The target is the lysozyme inhibitor LprI-like N-terminal domain-containing protein from an uncultured Sulfurovum species.

Target sequence: MKKTITLCLALLLGTSIYALAEGGIECKEDGTQMEMNKCAYDDFLRADRELNHIYQALRRAKRENILYLRNLRKAQKAWLVYRDADLDAQFSCEGGDLRSCFGSMYGLSLNSAKAELTNQRIKILREQLEEANL

Starting nanobody (VHH), numbered sequentially along the chain: QVQLVESGGGLVRTGGSLRLSCAASGSTYIIFGTKWYRQAPGLQREWIATILARGRPFYASSVEGRFTGSRENEETVYLYLNNLEPEDTAVYYCEVAFKGGPGSYWGQGTQVTVSS

This is the structural model for those sequences.
């Protein structure tokens, strides 16, 4: 069986030695590059959780408006596609070797950009939620 | 051909402030990320800050709250050094990664000297 992620994710996880149970990667802002990358990934995870929270709250506040709910779902799906496409554009790399194009800051930069885009969407939906609650 | 220039160092009294800049010249490359380092006499180079095109900045605990980095534009990054102490005396370097460019570039450094 092919391990389709072993070579690519070896950049982050697959090239890690077989870590002992106590040896996970933790976010340390003044740590190694891998520890800094974890900080940016955690930023994205927090933004993703908040986005899901706001999205569900908005659906609850608007639950009587079926047309709005249908259109909101369509908008959110389109936004997810847009976010990933925008990141692909920002991190375009002729020749396909991301390390050559972006150096050691690739993981940090990608996750930070993803968090920022997600936070921008949160702001938009929060404004709609606030209006719905007036 | 890309040249990376740090500037803004100088002599300042304890409690003073300086603004360092890290600028790319001779290029249309976009700065994607900047790391700041410093090296005091007789010591190893110390990472102090990372400034990204997007996302929050990162700081070493030794400078957090006193130093602030910002991206001025696609070609220039600043590091604001506030409430300087004699222990901040060092040569300050930036390491820059460009979108679409090979690897990372380093500048020549800029001297910061903090007197009592």
């Amino acid at each position: 069986m092919k391990k389709t992620i072993t070579l690519c994710l070896a950049l982050l996880l697959g090239t890690s030695i077989y870590a002992l149970a106590e040896g996970g990667i933790e976010c340390k802002e003044d740590g190694t590059q891998m520890e800094m990358n974890k900080c940016a990934y955690d930023d994205f995870l927090r933004a993703d959780r908040e986005l899901n929270h706001i999205y569900q709250a908005l659906r609850r506040a608007k639950r009587e408006n079926i047309l709005y709910l249908r259109n909101l779902r369509k908008a959110q799906k389109a936004w997810l596609v847009y976010r990933d496409a925008d990141l692909d554009a920002q991190f375009s790399c002729e020749g396909g070797d991301l390390r050559s194009c972006f150096g050691s800051m690739y993981g940090l930069s990608l996750n930070s950009a993803k968090a920022e885009l997600t936070n921008q969407r949160i702001k938009i939906l929060r404004e709609q939620l606030e209006e719905a609650n007036l | 051909q890309v040249q990376l220039v740090e500037s803004g160092g100088g002599l300042v009294r304890t409690g003073g402030s300086l603004r360092l800049s890290c600028a790319a010249s001779g290029s249309t490359y976009i700065i994607f990320g900047t790391k700041w380092y410093r090296q005091a006499p007789g010591l190893q180079r110390e990472w102090i800050a990372t400034i990204l095109a997007r996302g929050r900045p990162f700081y070493a605990s030794s400078v957090e709250g006193r130093f602030t980095g910002s991206r001025e534009n696609e070609e220039t990054v600043y590091l604001y050094l506030n409430n300087l102490e004699p222990e901040d005396t060092a040569v300050y370097y930036c390491e820059v990664a460009f979108k679409g460019g090979p690897g990372s570039y380093w500048g020549q450094g800029t001297q910061v000297t903090v007197s009592s």

All structures and effects on binding described here come from computation, and none has been measured.

The first variant swaps binder Arg56 to Asn in CDR2. The starting design, our reference, cannot be placed reliably on the target, so what Arg56 touches is unknown. The predicted consequence of this swap is that binding worsens. The variant cannot be placed either, and no contacts explain the loss.

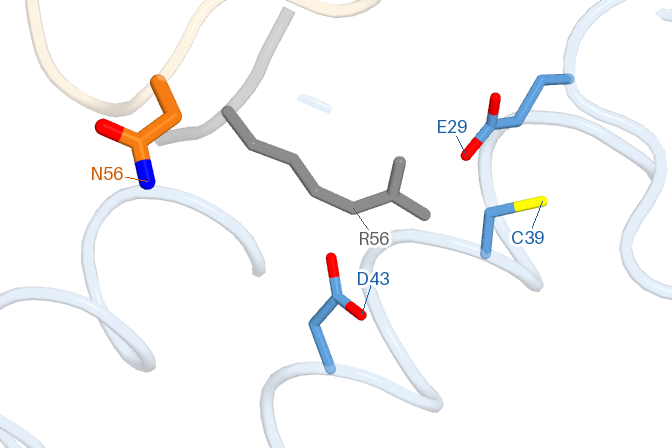
Binder Arg56 to Asn, with the old side chain in gray, the new one in orange, and target Glu29, Cys39 and Asp43 in blue. Throughout, dashed lines are the polar contacts of just the one model drawn; the discussion ignores those that don't recur across predictions.

Next is Phe32 to Leu in the binder's CDR1, where the ring has no known partners. This variant is expected to bind about as well as the reference. Its position on the target remains uncertain, so the tie says little about whether an aromatic ring matters here. Phe32 stays.

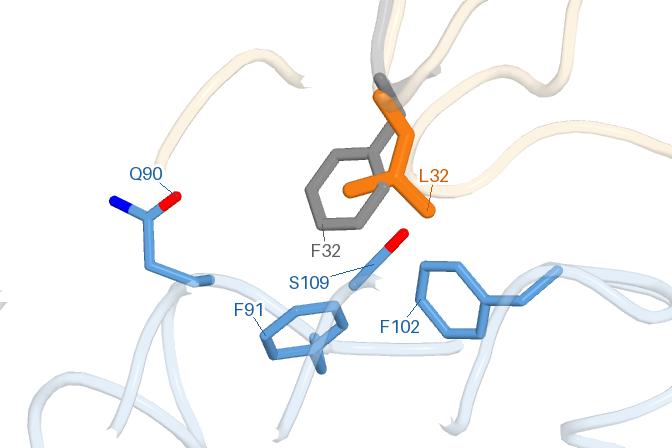
Binder Phe32 to Leu, with target Gln90, Phe91, Phe102 and Ser109.

Binder Arg56 to Gly removes a side chain whose contacts are still undefined. Scoring this swap suggests poorer predicted binding than the reference's. No dependable complex emerges, so lost charge and a more flexible loop are only possible explanations.

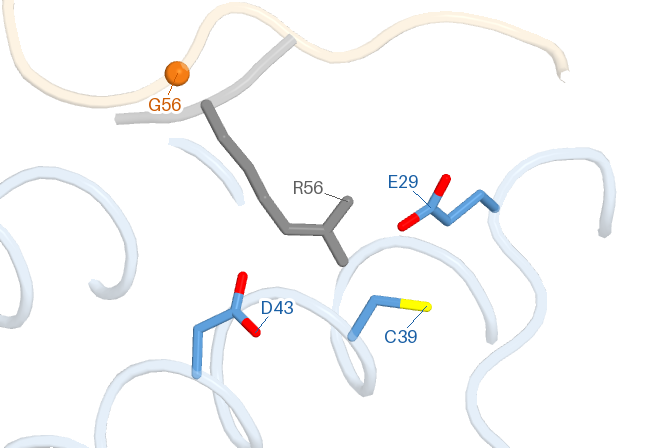
Binder Arg56 to Gly, with target Glu29, Cys39 and Asp43.

Arg56 to Lys keeps the positive charge at the same unplaced binder position. With this swap, the binder is predicted to hold the target less firmly than the reference does. Again there are no trustworthy contacts. Since Asn, Gly and Lys all fall short, the reach of arginine or its forked guanidinium group may matter beyond charge alone.

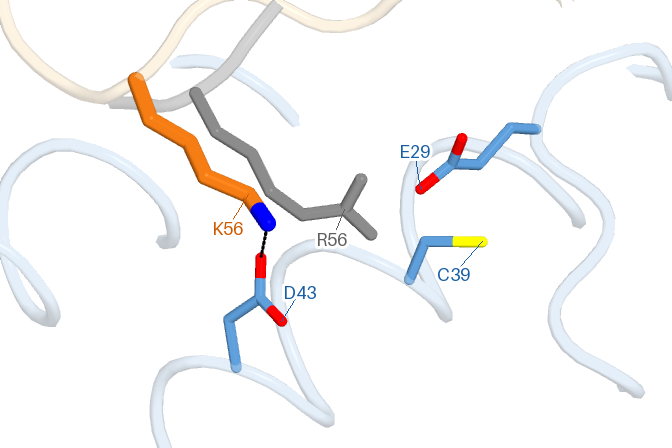
Binder Arg56 to Lys, with target Glu29, Cys39 and Asp43.

Binder Phe58 to Met trades a CDR2 ring with unknown partners for a flexible hydrophobic chain. For this variant, we'd expect binding on par with the reference's. The binding geometry is still unresolved and offers no explanation, and the swap is not kept.

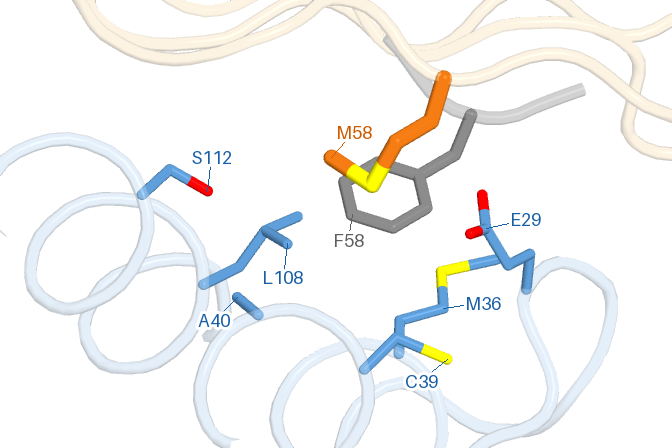
Binder Phe58 to Met, with target Glu29, Met36, Cys39, Ala40, Leu108 and Ser112.

Binder Thr50 to Lys puts a long, charged side chain at another CDR2 position without assignable contacts. The computed effect is that binding worsens. A small residue may fit better here, but the complex is too uncertain to show why. The starting design remains the reference.

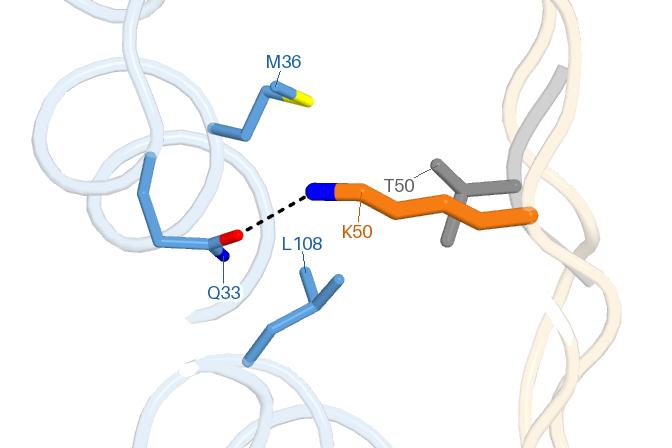
Binder Thr50 to Lys, with target Gln33, Met36 and Leu108.

The next variant combines Leu52 to Val and Phe58 to Tyr in the binder's CDR2, where neither old residue has established contacts. It is predicted to bind far more avidly than the reference, and it becomes the new reference.

The model now settles on a defined complex. Val52 rests against target Leu108, while Tyr58 lies against target Glu29 and hydrogen-bonds to target Asp43. The added hydroxyl plausibly anchors the ring to that carboxylate, and the shorter valine may fit more easily. Neither swap is tested alone, so the credit cannot be divided.

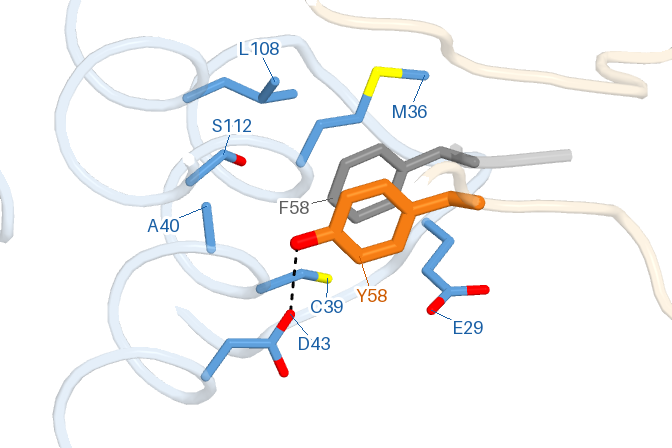
Binder Phe58 to Tyr, with target Glu29, Met36, Cys39, Ala40, Asp43, Leu108 and Ser112.

Binder Arg54 to Leu also falls in CDR2. The arginine forms salt bridges with target Asp86 and Glu116, hydrogen-bonds to target Gln90, and lies along target Gln90, Ala113 and Leu117. Its backbone also hydrogen-bonds to that of Ala113. Scoring the swap suggests much poorer predicted binding, and Arg54 stays. The defined complex is lost, probably because leucine offers hydrophobic contact but cannot replace the side chain's salt bridges or hydrogen bond.

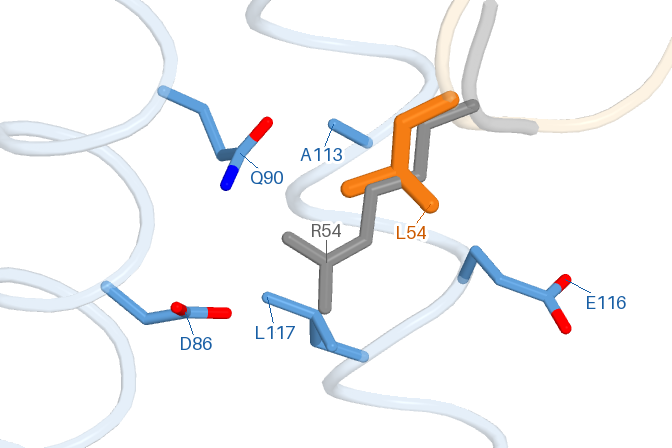
Binder Arg54 to Leu, with target Asp86, Gln90, Ala113, Glu116 and Leu117.

Binder Thr50 to Ile enlarges a residue that only grazes target Met105 and Leu108. With it, the modelled binder holds the target less firmly than the reference does, so Thr50 stays.

Ile50 presses against target Met36 and Leu108. Binder Tyr58 gains a hydrogen bond to the backbone of target Ala40, and binder Ser61 meets and hydrogen-bonds to target Asp30. However, binder Lys35 leaves target Met36, binder Val52 leaves target Leu108, and binder Arg54 loses its backbone bond to target Ala113. The extra bulk seems to shift the binder, improving local contact at a greater cost elsewhere.

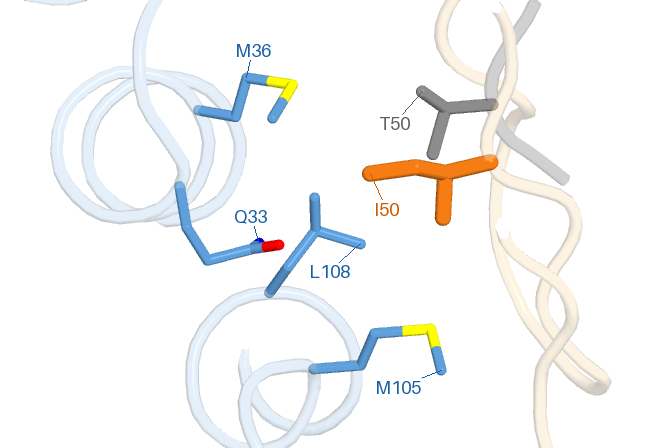
Binder Thr50 to Ile, with target Gln33, Met36, Met105 and Leu108.

Binder Phe32 to Tyr adds a hydroxyl to a ring that sits against target Phe91, Phe102 and Ser109. For this variant, we'd expect stronger binding than the reference's, and it takes over as the reference.

Tyr32 nestles against target Phe102, Met105 and Ser109. Its side chain hydrogen-bonds to the backbone of target Gly103, and its own backbone bonds to Ser109. Elsewhere, binder Tyr58 gains contact with target Cys39, while binder Arg54 gives up its salt bridge to target Glu116. Tyrosine probably suits this site because it keeps aromatic contact while satisfying a backbone group in the target's loop.

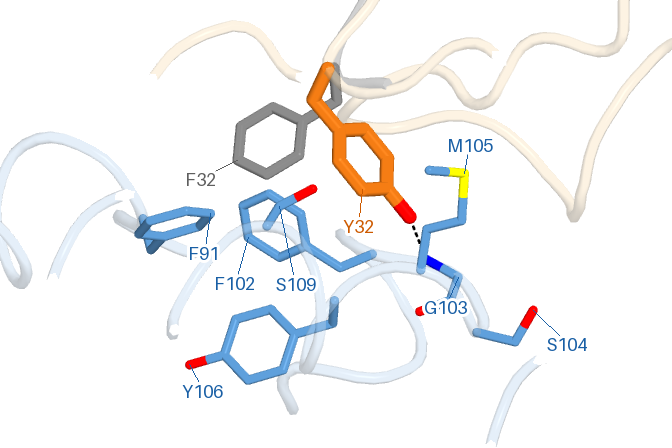
Binder Phe32 to Tyr, with target Phe91, Phe102, Gly103, Met105 and Ser109 among the residues drawn.

Binder Tyr32 to His and Thr50 to Asp come together. Tyr32 has the contacts just described, and Thr50 now leans on target Leu108. The predicted consequence of the pair is that binding worsens sharply, and neither is kept. The binder no longer has a reliable placement. Histidine may be too short to reach target Gly103, and a charged aspartate may be costly beside a leucine, but the two effects cannot be separated.

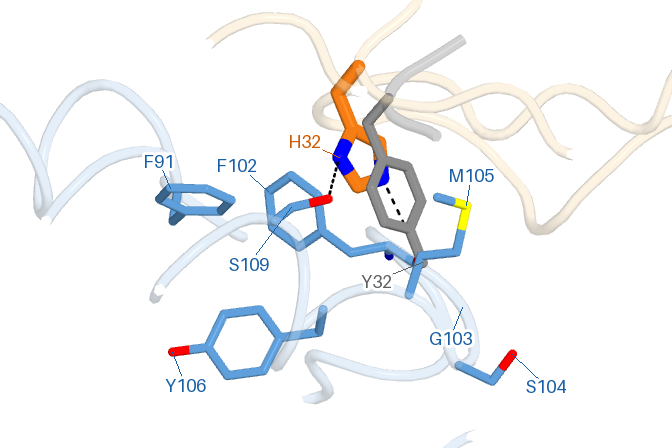
Binder Tyr32 to His, with target Phe91, Phe102, Gly103, Met105 and Ser109 among the residues drawn.

Binder Gly101 to Ser changes a CDR3 residue with no consistent target contact. The variant is predicted to bind more avidly than the reference, and it is carried forward as the new one.

Ser101 only brushes target Ser100 and Cys101. Nearby, binder Lys99 gains a hydrogen bond to the backbone of target Ser92, and binder Pro102 settles against target Ser100, although binder Val52 loses target Leu108. Serine allows fewer backbone shapes than glycine, so it may act indirectly by steadying the loop and positioning its neighbours.

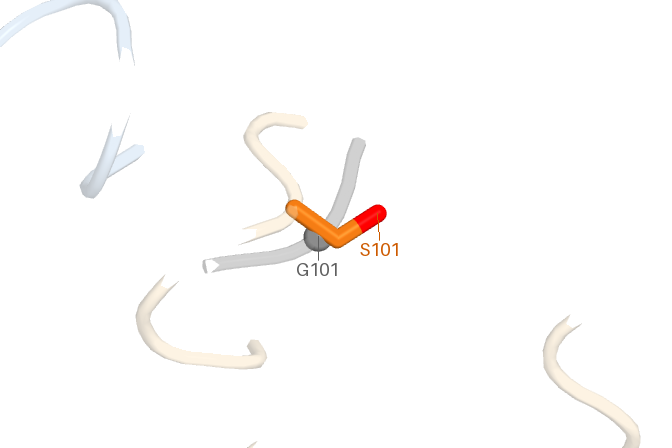
Binder Gly101 to Ser, with no target residue close enough to be drawn.

The next variant pairs binder Tyr32 to Thr with Tyr58 to Arg. Tyr32 engages target Phe102, Gly103, Met105 and Ser109. Tyr58 touches target Glu29 and Cys39 and hydrogen-bonds to the target's Asp43 and Ala40 backbone. Scoring the pair suggests poorer predicted binding, so the reference stands.

Arg58 forms salt bridges with target Glu29 and Asp43 and contacts Cys39 and Ala40, whereas Thr32 retains only target Phe102. Binder Glu95 picks up target Met105, and binder Lys99 loses its bond to the backbone of target Ser92. The new salt bridges apparently do not make up for what the two tyrosines supply, though neither swap can be blamed alone.

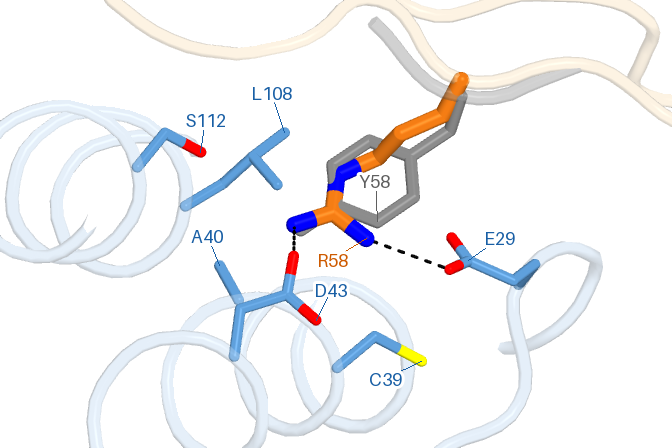
Binder Tyr58 to Arg, with target Glu29, Cys39, Ala40, Asp43, Leu108 and Ser112.

Binder Phe98 to Ile replaces a CDR3 ring that makes only glancing contact with target Cys101. With this swap, the binder is predicted to hold the target about as firmly as the reference does. Ile98 skims the same residue, which suggests that this side chain adds little to the interface. Phe98 stays.

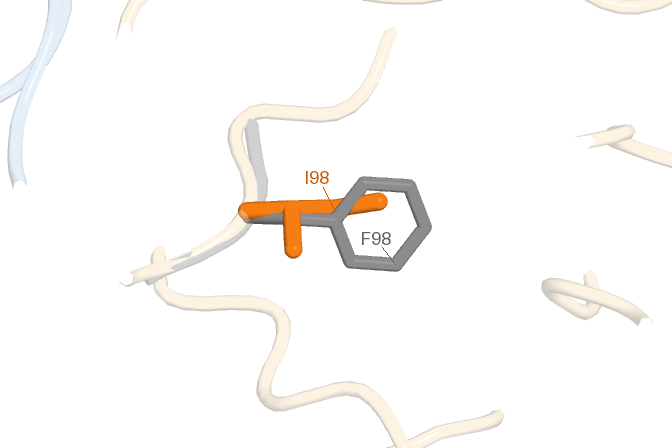
Binder Phe98 to Ile, with no target residue near enough to appear.

Binder Arg56 to Asn and Tyr58 to His alter two neighbours in CDR2. Arg56 forms salt bridges with target Glu29 and Asp43, and Tyr58 engages both acids along with target Cys39 and Ala40. For this variant, we'd expect binding far weaker than the reference's, and both swaps are dropped. No dependable complex remains. The pair probably undoes a shared grip on this acidic patch. Asn56 alone is already unfavorable in the starting design, but the share due to His58 is unknown.

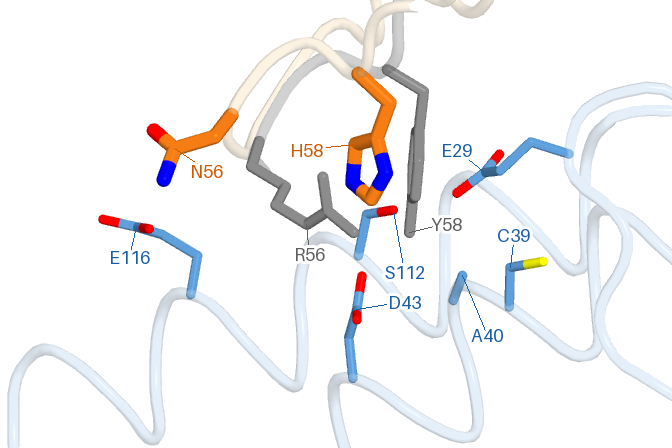
Binder Tyr58 to His and Arg56 to Asn, with target Glu29, Cys39, Ala40, Asp43, Ser112 and Glu116.

The best design overall carries Phe32 to Tyr, Leu52 to Val, Phe58 to Tyr and Gly101 to Ser. It is predicted to bind far better than the start, with a confidently modelled interface.

Final sequence: QVQLVESGGGLVRTGGSLRLSCAASGSTYIIYGTKWYRQAPGLQREWIATIVARGRPYYASSVEGRFTGSRENEETVYLYLNNLEPEDTAVYYCEVAFKGSPGSYWGQGTQVTVSS

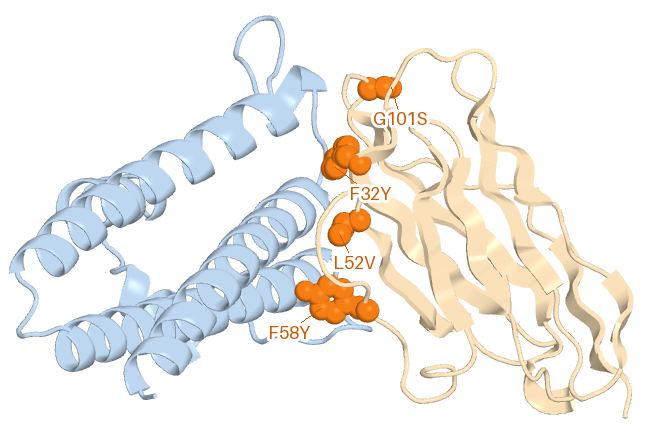
The whole final complex, with the target in pale blue, the binder in pale orange and the side chains that differ from the start as orange spheres.

For this target, the predictions favor arginines facing two acidic patches: binder Arg54 at target Asp86 and nearby Gln90, and binder Arg56 at target Glu29 and Asp43. They also favor tyrosines that combine ring contact with a hydrogen bond, binder Tyr58 reaching target Asp43 and binder Tyr32 reaching the backbone of target Gly103. The target's hydrophobic Met36, Met105 and Leu108 are covered between them by binder Lys35, Trp47, Ala97 and Thr50. Of those four, only position 50 is varied, and the small, neutral threonine does best. In CDR3, serine is preferred to glycine at binder position 101, with its neighbours meeting target Ser92, Ser100, Cys101 and Phe102, while binder position 98 accepts either Phe or Ile. The predictions argue against replacing either arginine, putting bulk or charge at position 50, or giving up the tyrosines, although that last warning rests partly on paired swaps.